The starting design is an 82-residue minibinder that lays its β-sheet against the thiamine biosynthesis protein ThiS.

Target sequence: MNLLYNGETRETQTRYLSELLLECQVDENAVATALNGDFVPRSLRASTTLQDGDRVEVVAPMQGG

Starting binder: SNRPGSISFESENITIMVMLTAGGKLFVYVEDRGRVVLFQAKVTKEQRRAAFEKAIARLRELGMNEAAEILRELAEKFLAAQ

Here is the predicted structure of the unmutated complex.
């Protein structure tokens, strides 16, 4: 399936947001995420399903300096 | 353009996540002993402080005073880094 990941097309076979973050090598404890304009807390990522054409935003924490 | 960013706090009882997307949508997620409150708004840079103040006031209205104080501290750090 094809997703928009931070505004760019990404092909993935993952089914859950948590798996997508692992595939992208993202530290899940460090980021904030939204799906189709809706905030997704870390605790719900493993039960949040992905569909073709979904828009995923993954935002890193602010740098300390 | 907007600079996306996040800041968070986590303890035994309270989780707060602040997220600003590249499109300027600000999320404030608060979970306090299972009680979930989500504030969201599309804001300009000039409107961010007022959006945080509104979210803090909402938490105080709900009796979530510890979460409101933590959010106040996180908001100041977030705004200072912007």
């Amino acid at each position: 399936m094809n997703l928009l990941y931070n505004g760019e097309t990404r092909e993935t076979q993952t089914r859950y947001l948590s798996e997508l973050l692992l595939e992208c090598q993202v530290d899940e404890n460090a980021v904030a995420t939204a799906l189709n304009g809706d905030f997704v807390p870390r605790s719900l990522r493993a039960s949040t399903t992905l569909q073709d054409g979904d828009r995923v935003e993954v935002v890193a924490p602010m740098q300390g300096g | 353009s907007n600079r996306p960013g996040s800041i968070s706090f986590e303890s035994e009882n309270i989780t707060i996540m602040v997220m600003l997307t590249a499109g300027g949508k600000l999320f404030v997620y608060v979970e306090d002993r299972g009680r979930v409150v989500l504030f969201q708004a599309k804001v300009t840079k000039e409107q961010r402080r007022a959006a945080f103040e509104k979210a803090i006031a909402r938490l105080r209205e709900l009796g979530m005073n510890e979460a409101a104080e933590i959010l106040r501290e996180l908001a100041e750090k977030f705004l200072a880094a912007q």

Every structure and outcome described here is a computational prediction, and none comes from an assay.

At the center, binder Met19 lies across target Ala32, Thr33, Ala34, Phe39, Glu57 and Val59. Binder Met17, Phe27, Tyr29 and Leu38 also gather around Phe39. Binder Ser6 pairs its backbone with target Ala60 and Met62, the binder's C-terminal helix covers Met62, and binder Glu10 forms a salt bridge with target Arg42. Each mutant carries replacements in the baseline, the best binder so far.

With P4S/F27W, predicted affinity falls sharply. In the baseline, binder Pro4 rests on target Val59, and binder Phe27 on target Asp38 and Phe39. The mutant cannot be placed reliably, so one can only infer that the larger indole fits poorly or that the proline is missed.

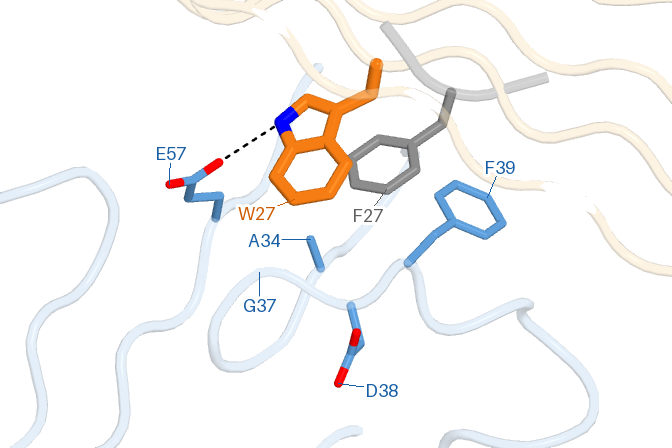
F27W, with the old side chain gray, the new one orange, and target residues including Asp38 and Phe39 blue. These views use one predicted model apiece and draw its polar contacts as dashes; the text follows the consensus of the predictions, so the two can differ.

G5L/S6W is predicted to bind far worse. Binder Gly5 grazes the target, right beside the backbone pairing made by Ser6. Two bulky side chains together may disturb that pairing, though there is no dependable model of the complex to check.

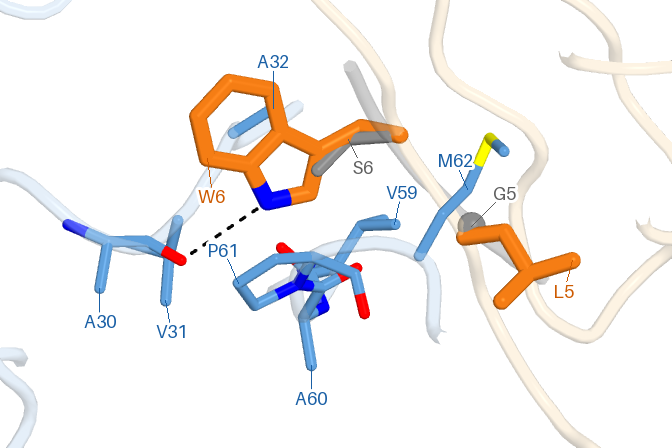
G5L/S6W near target Val59, Ala60, Pro61 and Met62.

M19N/Q40L is predicted to be strongly deleterious, and its binding mode is uncertain. Binder Gln40 has no lasting contact, so suspicion falls on position 19, where a short, polar asparagine would cover the largely nonpolar center poorly.

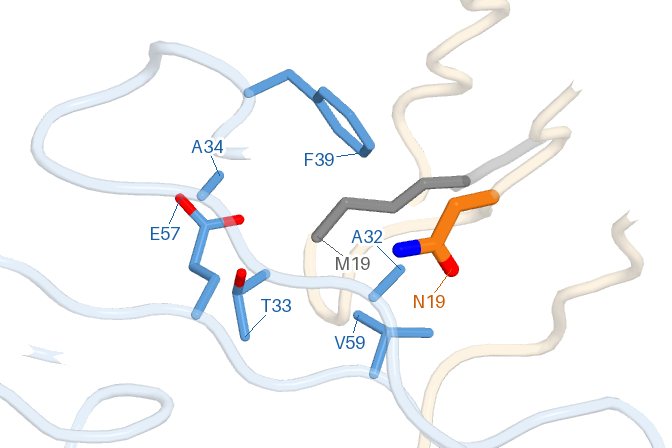
M19N laid onto the baseline pose, by target Ala32, Ala34, Phe39 and Val59.

For G5A/Q40E, predicted affinity rises, and this mutant becomes the baseline. Binder Ala5 only brushes target Val59, and binder Glu40 sits near the like charge of target Asp38, so their own contacts do not explain the gain. Nearby contacts shift: binder Ser6 gains target Pro61 but loses its hydrogen bonds to Ala60, binder Ile7 gains target Met62 and Gly64, and binder Pro4 loosens from Val59.

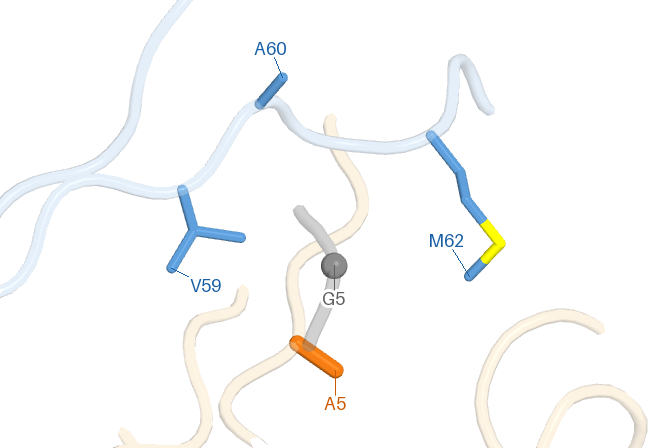
G5A beside target Val59, Ala60 and Met62.

S6I/A22K sends predicted affinity steeply down. In the baseline, binder Ser6 pairs with target Met62, and the backbone of binder Ala22 hydrogen-bonds to target Glu57. Either replacement could upset these bonds, but the mutant's placement is too uncertain to tell.

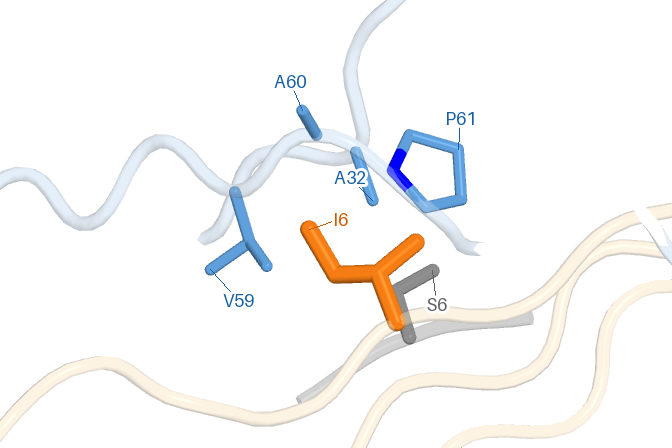
S6I superimposed on the baseline pose, near target Val59, Ala60 and Pro61.

P4H/M17F is predicted to bind much worse. Binder His4 gains contacts, including a hydrogen bond to target Glu57, while binder Phe17 keeps target Phe39 and Pro61 but loses Ala32. The rigid ring may fit less well than methionine, and an added hydrogen bond evidently guarantees nothing.

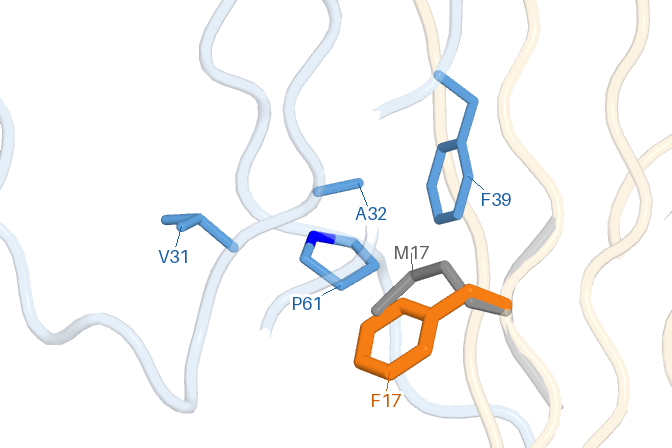
M17F among target Val31, Ala32, Phe39 and Pro61.

Predicted affinity also falls heavily with M17Y/M19Q, which yields no trustworthy complex. The two binder methionines share target Ala32 and Phe39, and exchanging them for a phenol and a polar amide probably spoils that packing.

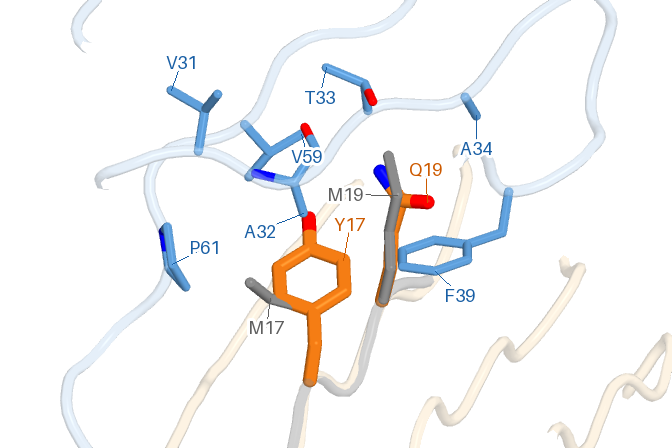
M17Y/M19Q laid onto the baseline pose, with target Ala32, Ala34, Phe39 and Pro61.

F9I/M19I is predicted to be highly deleterious, with no settled binding mode. Binder Phe9 touches only target Gly65, whereas binder Met19 is central. Isoleucine is hydrophobic too, but shorter and β-branched, which suggests that shape matters at position 19.

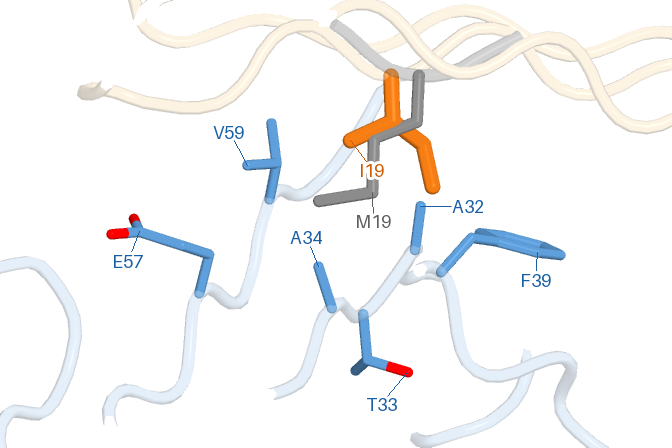
M19I facing target Ala32, Thr33, Ala34 and Phe39.

I7R/E10G brings a large fall in predicted affinity. Binder Arg7 keeps target Met62 but loses Gly64, and binder Gly10 gives up what is by now a faint contact with target Arg42. Binder Leu74 and Ala81 also lose contact with the target's tail, so the damage may spread to the helix.

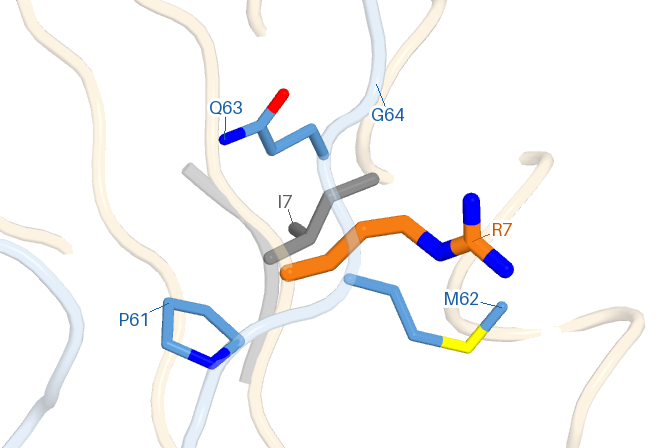
I7R alongside target Pro61, Met62, Gln63 and Gly64.

F27L/F78M is predicted to bind far worse and cannot be positioned with confidence. Binder Phe27 covers target Gly37, Asp38 and Phe39, while binder Phe78 only skims target Met62. Losing the flat ring at position 27 is the likelier cause.

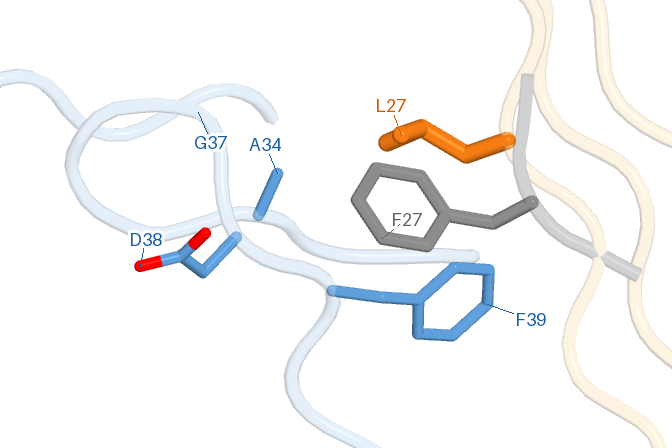
F27L next to target Gly37, Asp38 and Phe39.

With M19W/T21K, predicted affinity drops sharply, and no credible complex emerges. Tryptophan may be too large for the space that binder Met19 fills. Binder Thr21 lies near target Glu57, but any attraction a lysine might offer there fails to rescue the pair.

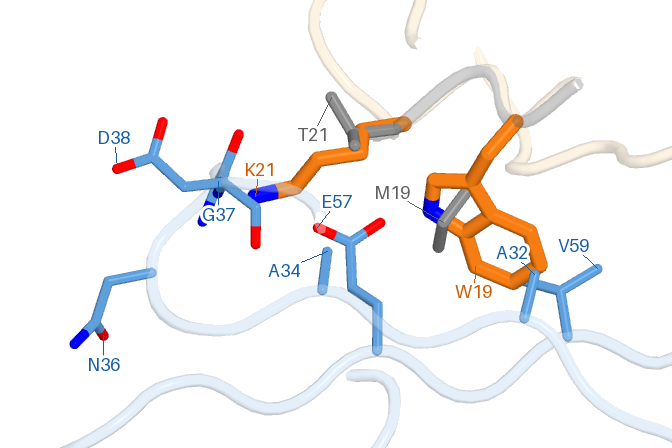
M19W/T21K overlaid on the baseline pose, near target Ala34, Gly37, Glu57 and Val59.

I7T/M17L is predicted to be severely deleterious. Binder Ile7 lies against target Met62 and Gly64, and binder Met17 against target Ala32, Phe39 and Pro61. Shortening both may loosen the fit, though the new contacts cannot be modelled reliably.

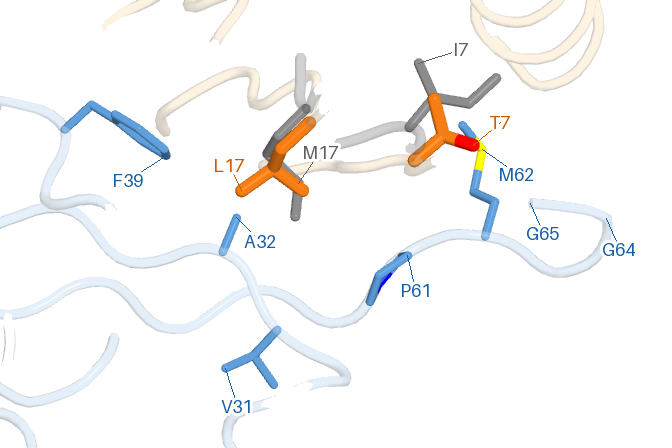
I7T/M17L with target Ala32, Phe39, Pro61, Met62 and Gly64.

I7V/A81G is predicted to bind worse. Binder Val7 retains target Met62 but not Gly64, and binder Gly81 loses Met62. The hydrogen bond from binder Lys77 to target Gly64 also goes, consistent with a weaker modelled grip on the tail.

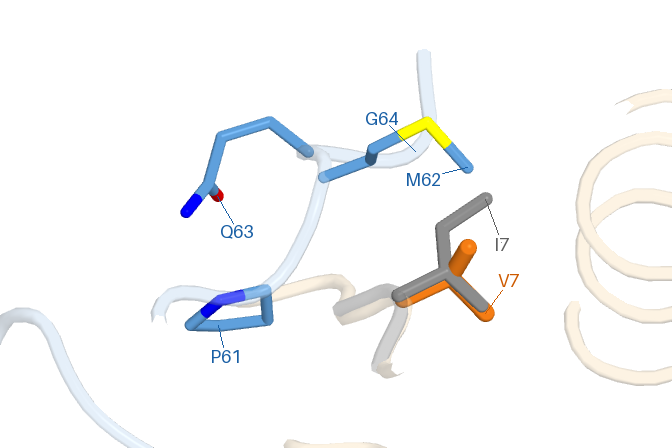
I7V beside target Met62 and Gly64.

S6F/I7T is predicted to be roughly neutral, and the baseline stays. Binder Phe6 keeps the backbone bond to target Met62 and spreads onto target Val31, Ala32 and Ala60. However, binder Thr7 loses target Gly64, and binder Ser8 loses its backbone bonds to Met62 and Gly64. Gains and losses seem to cancel, so bulk at position 6 cannot by itself explain the earlier failures.

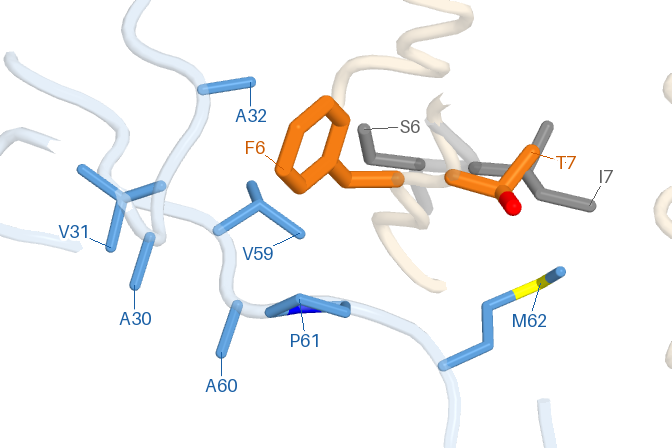
S6F/I7T near target Val31, Ala32, Val59, Pro61 and Met62.

Predicted affinity falls steeply for S6I/K77P, whose placement is unresolved. Proline removes the binder lysine that hydrogen-bonds to target Gly64 and may kink the helix. S6I also appears in an earlier losing mutant, so either could be responsible.

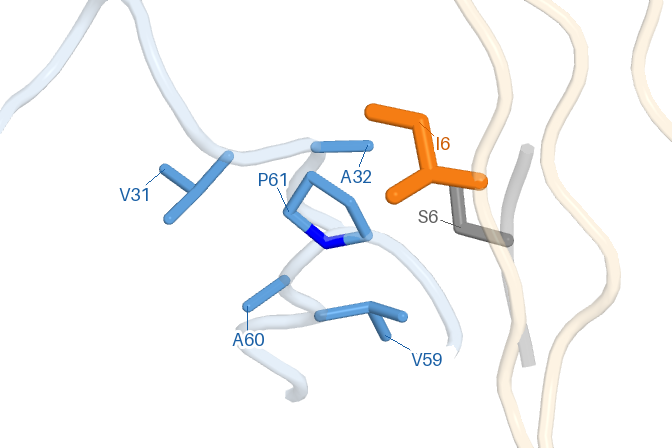
S6I by target Ala32, Val59, Ala60 and Pro61.

F9H/F27Y is predicted to be deleterious. Binder His9 makes only glancing contact with target Gly65, while binder Tyr27 keeps target Asp38 and Phe39 and hydrogen-bonds to the backbone of Gly37. These contacts offer no clear reason for the loss.

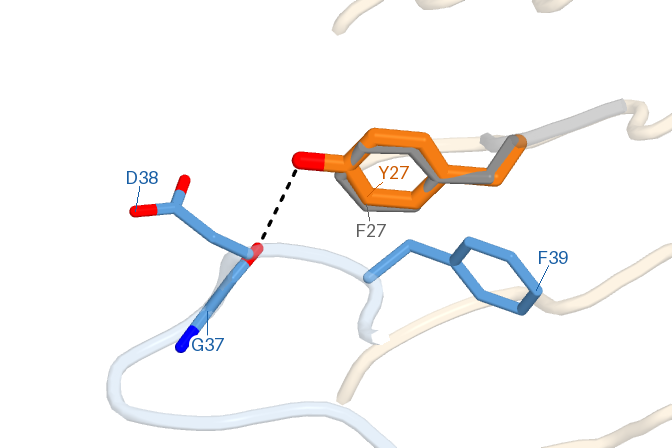
F27Y against target Gly37, Asp38 and Phe39.

F9E/M17E is predicted to bind better and becomes the baseline. Binder Glu17 gives up target Ala32 and Pro61 but stays on Phe39, and it reaches target Arg42 with both a salt bridge and a hydrogen bond to the backbone. Binder Glu9 has no stable contact, and binder Ser6 regains its pairing with target Ala60. The new charge pair is a plausible source of the gain, although neither replacement is tested alone.

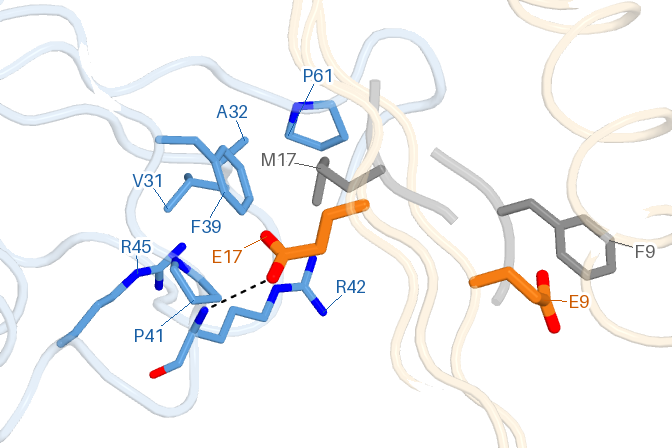
F9E/M17E with target Phe39, Pro41, Arg42 and Arg45.

With A22R/F78K, predicted affinity falls a long way. Where alanine hardly reaches the target, binder Arg22 forms a salt bridge with target Glu57 and a hydrogen bond to target Asn6. Binder Lys78 still meets target Met62, but putting a charge in place of a ring beside that nonpolar side chain may cost more than the new bonds return.

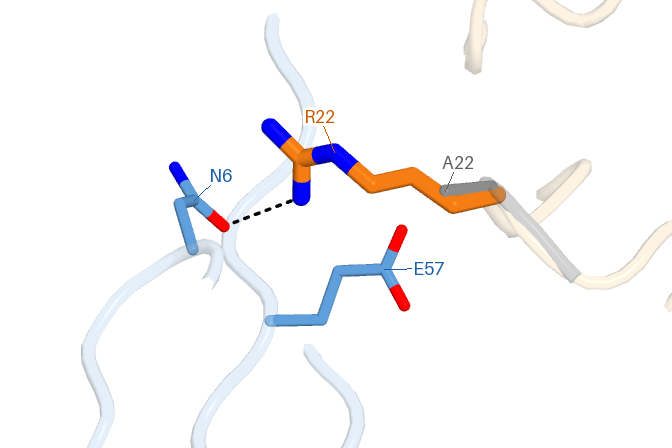
A22R near target Asn6 and Glu57.

The best design overall carries G5A/F9E/M17E/Q40E. It is predicted to bind far better than the starting design, and its interface is modelled with confidence.

Final binder: SNRPASISEESENITIEVMLTAGGKLFVYVEDRGRVVLFEAKVTKEQRRAAFEKAIARLRELGMNEAAEILRELAEKFLAAQ

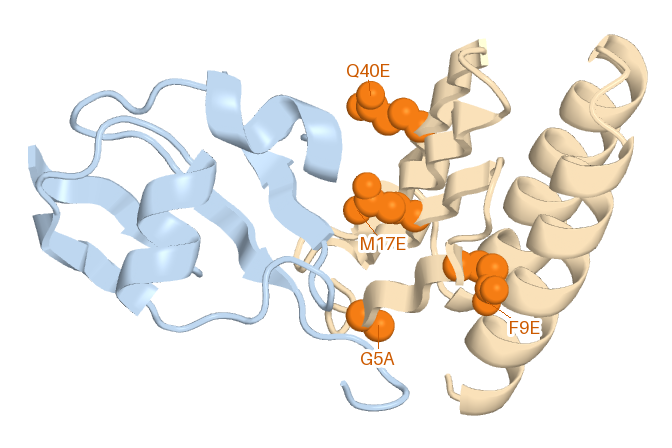
The whole final complex, with the target pale blue, the binder pale orange, and side chains that differ from the start as orange spheres.

For this target, the predictions favor a flexible, nonpolar methionine at binder position 19, spanning target Ala32, Ala34 and Val59, with binder Phe27, Tyr29 and Leu38 around target Phe39. They favor glutamate at position 17, where it can touch Phe39 and pair with target Arg42. Along the target's tail, they favor backbone pairing through binder Ser6 and nonpolar cover for target Met62 from binder Ile7, Phe78 and Ala81.

Because the replacements come in pairs, the cautions are inferences: avoid polar, β-branched or oversized residues at position 19, aromatics or leucine at 17, departures from phenylalanine at 27, and proline or glycine where the helix meets the tail. Extra polar bonds to target Glu57 do not appear to make up for poorer packing elsewhere.